The target is immunity protein 53 of a polymorphic toxin system from Micromonosporaceae.

Target sequence: MGWDECLPELLAHLGEMGLVGLVKIDGEREHKPWTVVISGEGLDGASIRVDGNSLDYCLRHAIAALREHFPGELALD

Starting nanobody, numbered sequentially along the chain: QLQLVESGGGLVQAGGSLRLSCTASGFKGDMGWFRQGPGKEREFVASITYSGSYTYYADSVKGRFTISRDNAKNTLYLQMNSLKSEDTAVYYCAATNEIFPGDPLRESDAKYWGKGTRVTVSS

Predicted complex (target, then binder):
């Protein structure tokens, strides 16, 4: 299952963890128009940003980074 | 607190090695090294994400340079081996509080910069 098919559940889960999730599509750009940002106080002043050509790419990389850099903040497995 | 201090630069013969260090506190995002050679624009050398899980290198340094970081010591490192004369440059430490998985740290996204440390490679 692609992460873009689970977007509402993913965003709700981020919210339950006190994190901020943002998904953006910029129709004014053709190169990497999708952006996903994960932020929040649980990330110690950091944020995760992925720009990409598809939402699934952005979500997969953002979640992988959250899992690797802040393993206590994500319980999606 | 939002300060980056490079060290470890110097004069070295071609084929030699140097290890650069950058002390940086308060950063929870990507860090990297850029360099500016005589008469050239500043260019990307290497970058690393906060946890160290993603590393990136310019093609000109792949296989010779290794970036690493020790977050307990708030220190970024660049191990430079097999140095060439074209590696002569001022090397800059750069940082941000953003993590860019899948991309190297871009100069435009680096918010904080050190003053640089000079590396001279003699033939």
């Amino acid at each position: 299952m692609g992460w873009d098919e689970c977007l509402p559940e993913l965003l709700a889960h981020l919210g339950e963890m006190g994190l901020v999730g943002l998904v953006k599509i910029d129709g004014e750009r053709e190169h990497k128009p999708w952006t996903v940002v994960i932020s929040g106080e649980g990330l110690d002043g950091a944020s995760i940003r992925v720009d990409g050509n598809s939402l699934d790419y952005c979500l997969r990389h953002a979640i992988a980074a959250l899992r690797e850099h802040f393993p206590g903040e994500l319980a999606l497995d | 607190q939002l300060q980056l201090v490079e060290s470890g630069g110097g004069l070295v013969q071609a084929g030699g090695s140097l290890r650069l260090s950058c002390t940086a506190s308060g950063f929870k995002g990507d860090m990297g090294w850029f360099r500016q050679g005589p008469g050239k624009e500043r260019e990307f050398v290497a970058s690393i994400t906060y946890s160290g899980s993603y590393t990136y290198y310019a093609d000109s340094v792949k296989g010779r340079f290794t970036i690493s970081r020790d977050n307990a010591k708030n220190t970024l490192y660049l191990q430079m081996n097999s140095l060439k004369s074209e590696d002569t440059a001022v090397y800059y430490c750069a940082a941000t509080n953003e993590i860019f998985p899948g991309d190297p740290l871009r100069e435009s996204d680096a918010k904080y910069w050190g003053k640089g440390t000079r590396v001279t490679v003699s033939s």

All structures and substitution effects here are inferred from computed models of the interface, not measured.

The first design carries G102V and ranks far better than the start. The binder's Gly102 only grazes target Tyr57, whereas valine packs against Val50 on a target strand and Tyr57 and His61 on a helix. In this setting the gain plausibly comes from covering nonpolar surface that glycine, with no side chain, leaves open. This becomes the working design.

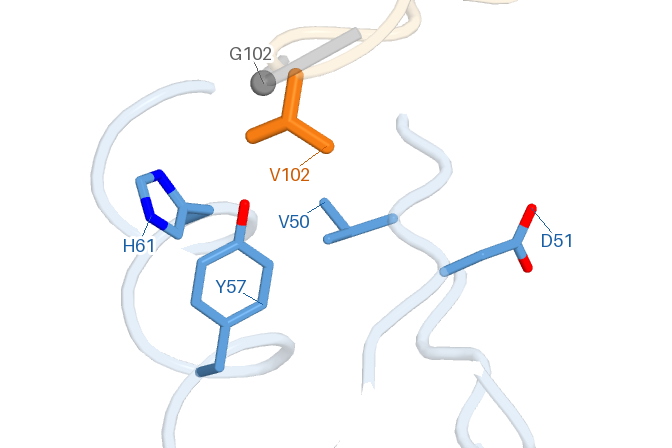
G102V, with the old residue in gray, the new in orange, and target Val50, Asp51, Tyr57 and His61 in blue. Here and below, any dashes link polar atoms that lie close in one sampled model; the text counts only contacts that most of the models share.

Combining K28V, S51G and R106S is predicted to diminish binding. Valine cannot keep the salt bridge from binder Lys28 to target Asp44, and Gly51 gives up the serine's hydrogen bonds to target His69 and most of its packing there. Binder Arg106 had only a marginal contact to lose. The lost polar interactions are likely culprits, though their shares cannot be separated.

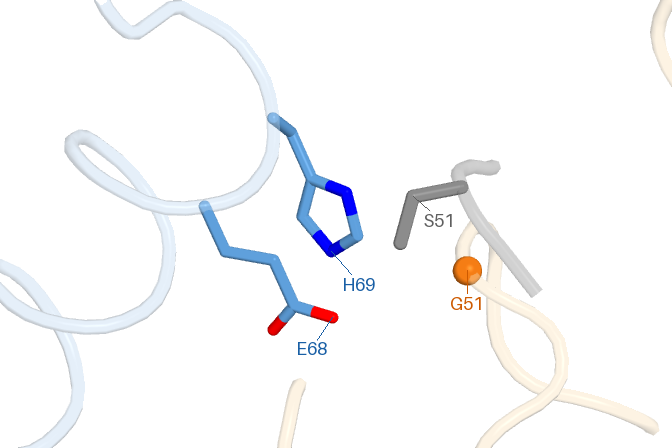
S51G beside target Glu68 and His69.

K28T, made alone, ranks worse than the working design. Lysine lies against target Asp44 and pairs with its negative charge, while the short, neutral threonine makes no lasting contact. Binder Phe27 picks up target Ala46, and binder Ser51 loses a hydrogen bond to His69. This acidic spot in the target's loop appears to favor a long, positive side chain, and Lys28 stays.

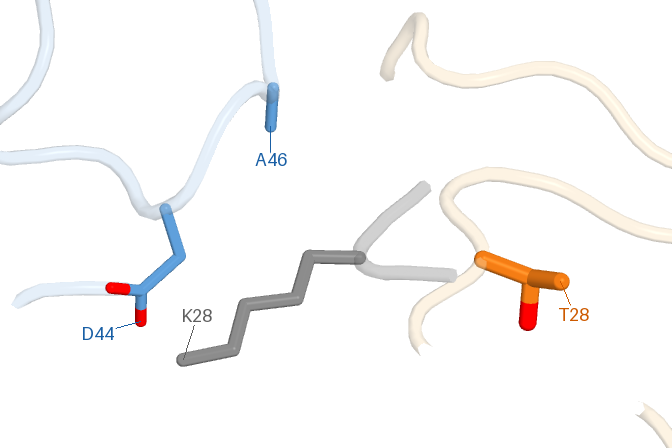
K28T with target Asp44 and Ala46.

With Y50R, F100N and V102G, predicted binding is essentially unchanged. Gly102 gives up the valine's packing, and Asn100 only brushes target Arg49, where phenylalanine had rested. On the other hand, binder Arg50 keeps target His69 and adds Phe70, binder Lys28 spreads onto target Gly45 and Ala46, and binder Glu98 settles against Arg49. These gains may offset the losses, so the valine is dispensable in at least one combination. The working design is kept.

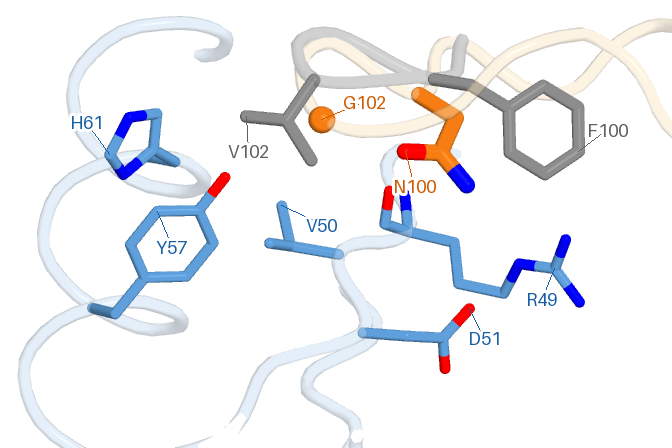
V102G and F100N among target Arg49, Val50, Asp51, Tyr57 and His61.

Y54P, I99W and P101A together make the nanobody far less likely to bind, by the model, which no longer places it reliably. In the working design, binder Ile99 forms backbone hydrogen bonds with target Ser47 and Arg49 and tucks its side chain against Ile48, His69 and Phe70. Binder Pro101 sits on target Ile48, Val50 and Ala65, and binder Tyr54 touches His69. Tryptophan may be too bulky, and adding or removing a proline may reshape a loop, but there are no trustworthy new contacts to test either idea.

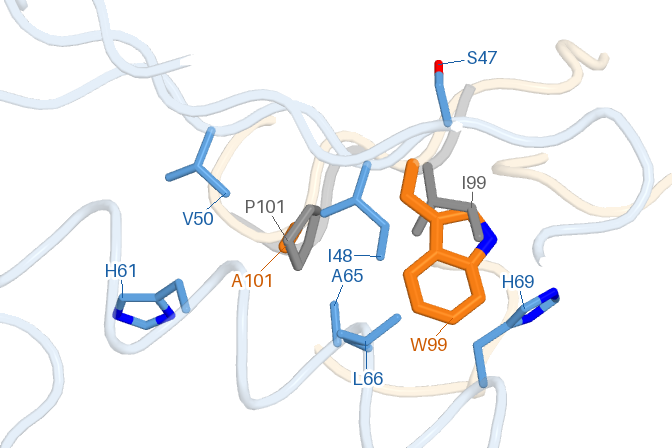
I99W and P101A with target Ser47, Ile48, Val50, His61, Ala65, Leu66 and His69.

The design bearing V102A, D103P and D109E ranks far worse, and its position on the target is uncertain. Alanine trims the side chain that covered target Val50, Tyr57 and His61. Proline removes binder Asp103's salt bridge to target Lys32 and restricts the backbone close to Pro101, which could distort the binding loop. Binder Asp109 had no regular partner on the target, though an indirect effect remains possible.

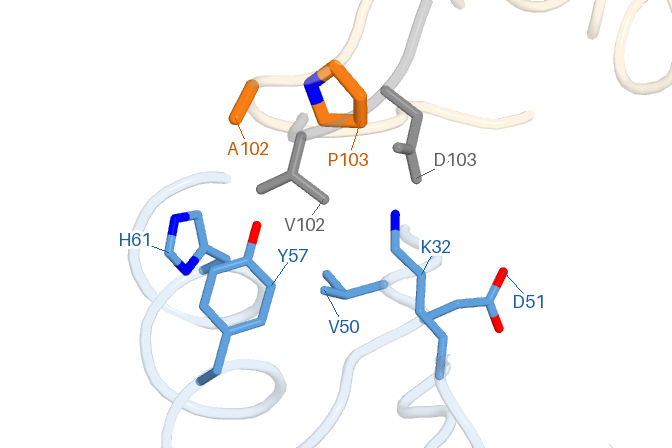
V102A and D103P near target Lys32, Val50, Asp51, Tyr57 and His61.

Next come Y50A, F100L and V102A, which are predicted to diminish binding. Leu100 packs against target Arg49 as phenylalanine did, but both alanines shed contacts: Ala50 hardly reaches target His69, and Ala102 holds Tyr57 while letting go of Val50 and His61. Binder Ser51 also loses packing and a hydrogen bond at His69. Thinner coverage of the target's helix is a reasonable explanation, and none of the three is kept.

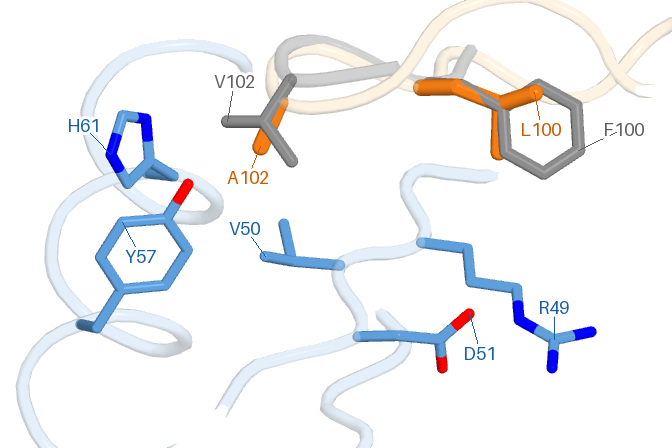
V102A and F100L against target Arg49, Val50, Asp51, Tyr57 and His61.

Substituting Y54H, E98S and F100K gives a design that ranks worse. Binder His54 loses the tyrosine's packing on target His69, while Ser98 stays as peripheral as the glutamate was. Lys100 still lies along target Arg49, but now puts a positive charge beside another. Repulsion there may contribute, although this design does not isolate it.

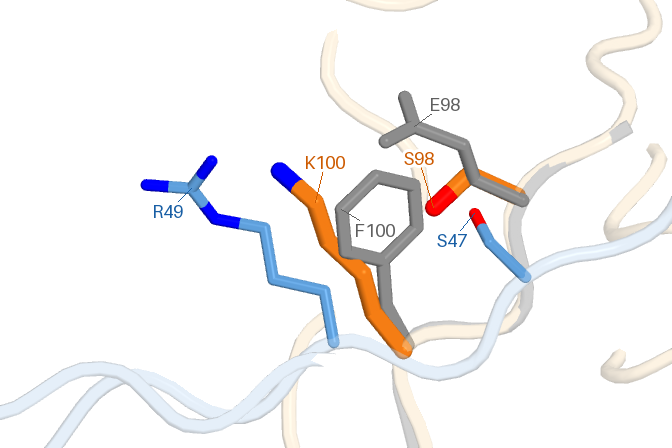
F100K and E98S beside target Ser47 and Arg49.

By the model, Y50N, E98D and I99V leave the nanobody far less likely to bind. Asn50 still contacts target His69, and Asp98 even gains a hydrogen bond to target Ser47. Val99 preserves the backbone pairing and the contact with target Ile48 but, one carbon shorter than isoleucine, no longer reaches His69 or Phe70. That is the most conspicuous loss, suggesting that this hydrophobic site needs filling, though the other substitutions may share the blame.

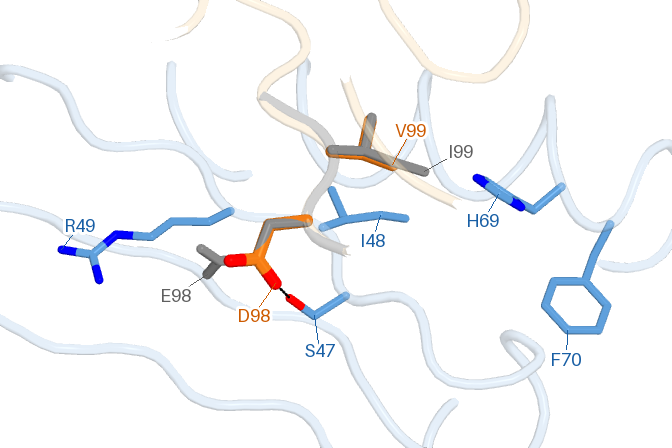
I99V and E98D with target Ser47, Ile48, Arg49, His69 and Phe70.

The set S51L, S53R and D103Q ranks worse than the working design. Binder Arg53 turns the serine's hydrogen bond with target Glu68 into a salt bridge. Leu51, however, keeps only the packing on Glu68 and His69, without the hydrogen bonds, and neutral Gln103 loses the salt bridge to target Lys32. The new charge pair apparently does not make up for the other changes.

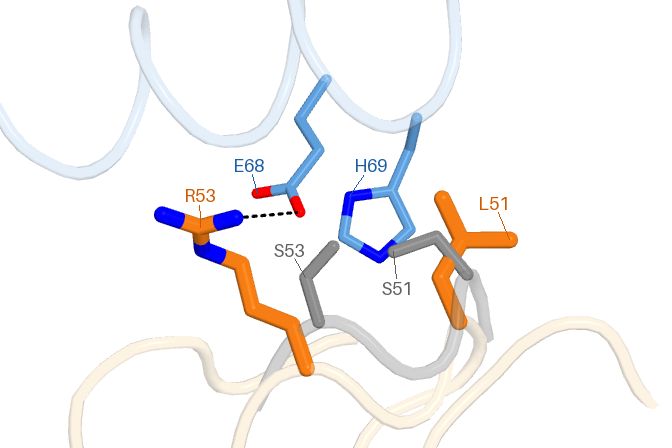
S51L and S53R facing target Glu68 and His69.

E98L, F100L and D103S are together predicted to boost binding. Leu98 remains at the edge of the interface, and Leu100 keeps the packing on target Arg49. Ser103 makes no lasting contact, giving up the salt bridge to target Lys32 but also removing a negative charge from beside target Asp51. Binder Asn97 gains a hydrogen bond to the backbone of target Gly45. Relief of repulsion or a better-seated loop could explain the gain, and all three substitutions pass into the working design.

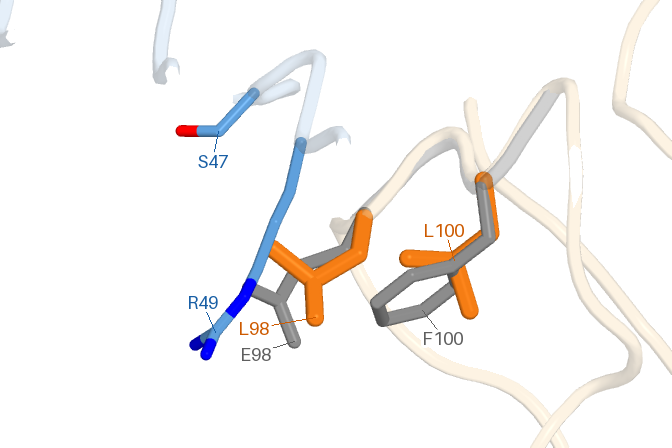
E98L and F100L alongside target Ser47 and Arg49.

A110V on its own ranks about level with this new working design. Neither alanine nor valine at this binder position holds a contact with the target, which fits the neutral result. The substitution is not adopted here.

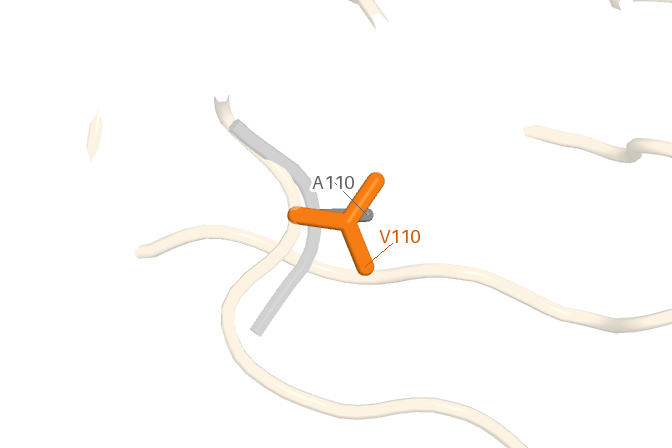
A110V, with no target residue close enough to be drawn.

Introducing V102G, S103D and S108R is predicted to diminish binding sharply, and the model finds no dependable arrangement for the complex. Glycine removes the valine's packing on target Tyr57 and His61, aspartate restores the charge that earlier sat near target Asp51, and arginine replaces a serine with no regular target contact. The starting nanobody also had Gly102 and Asp103, so their cost may depend on the surrounding sequence, or Arg108 may do harm of its own.

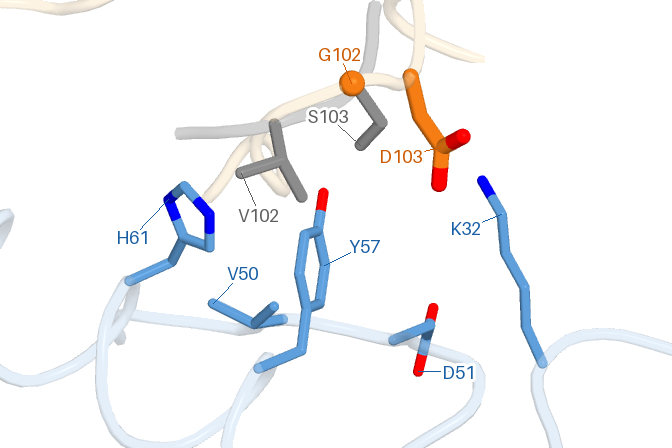
V102G and S103D, laid onto the earlier design's pose, with target Lys32, Val50, Asp51, Tyr57 and His61.

K28T, now made in the updated working design, again ranks worse. The salt bridge and packing with target Asp44 disappear, as does a backbone hydrogen bond between binder Ser51 and target His69. New contacts from binder Phe27 and Ile99 to target Ala46 do not appear to compensate. The same penalty in two backgrounds strengthens the case for lysine.

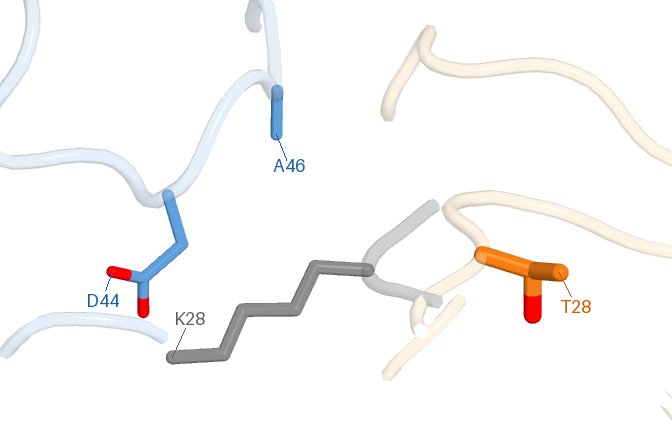
K28T near target Asp44 and Ala46.

With Y54N, L98I and A110V, the nanobody is more likely to bind, by the model. The contacts do not explain why. Asn54 loses the tyrosine's faint touch on target Glu68, Ile98 skims target Ser47 and Arg49 where leucine skimmed only Ser47, and Val110 stays clear of the target. Binder Ser51 even loses its hydrogen bonds and packing with His69. An effect on loop conformation is conceivable, and all three join the working design.

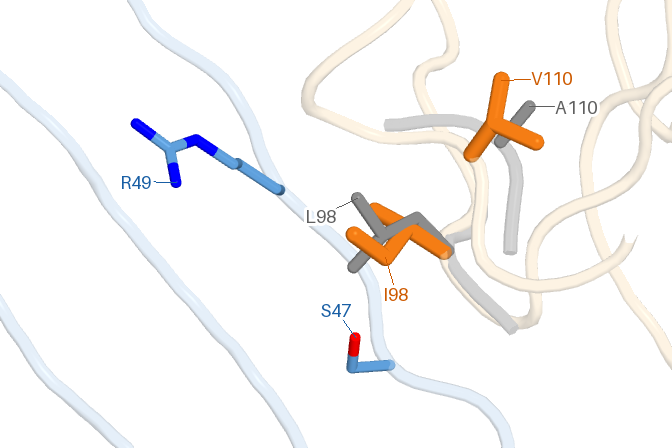
L98I and A110V, with target Ser47 and Arg49.

A design with Y50T, I99V and P101S ranks far worse and cannot be placed on the target with confidence. It alters three packing residues at once: binder Tyr50 on target His69, Ile99 on Ile48, His69 and Phe70, and Pro101 on Val50 and Ala65. Smaller side chains probably cover these surfaces poorly, and serine lacks proline's rigidity. The result echoes the earlier design containing I99V, though neither tests it alone.

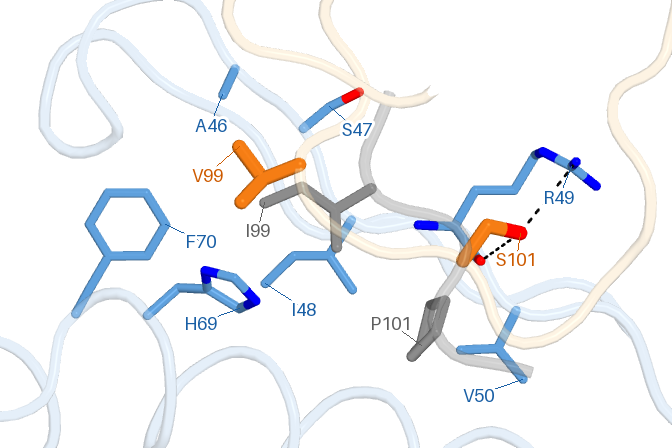
I99V and P101S with target Ala46, Ser47, Ile48, Arg49, Val50, His69 and Phe70.

The best design overall therefore carries Y54N, E98I, F100L, G102V, D103S and A110V relative to the start. It ranks far better than the starting nanobody, and its interface is predicted with confidence.

Final sequence: QLQLVESGGGLVQAGGSLRLSCTASGFKGDMGWFRQGPGKEREFVASITYSGSNTYYADSVKGRFTISRDNAKNTLYLQMNSLKSEDTAVYYCAATNIILPVSPLRESDVKYWGKGTRVTVSS

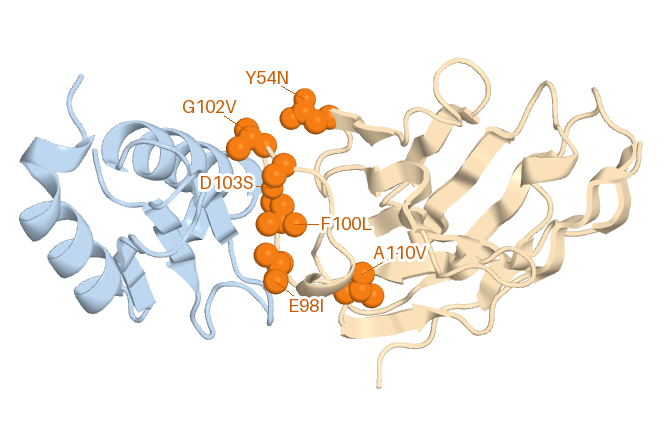
The whole final complex, with the target in pale blue, the binder in pale orange, and side chains that differ from the start as orange spheres.

For this target, the predictions favor a binder loop that pairs its backbone with target Ser47 and Arg49, here through Asn97 and Ile99, and presents compact hydrophobic side chains alongside. Binder Ile99 covers target Ile48, His69 and Phe70, Pro101 covers Val50 and Ala65, and Val102 covers Tyr57 and His61. Valine at 102 is the one gain traced to a single substitution. Beyond that loop, the model favors lysine at binder position 28 to pair with target Asp44, and a side chain at 50 large enough to lie on His69. Leucine or phenylalanine at binder position 100 suits target Arg49, and a neutral serine serves at 103 without any salt bridge to Lys32.

The clearest thing to avoid is trading binder Lys28 for a short, neutral residue. Combined substitutions also argue, less directly, against resizing Ile99, replacing Pro101, putting proline at 103, placing a positive charge at 100 beside target Arg49, or shrinking Val102 without gaining contacts elsewhere.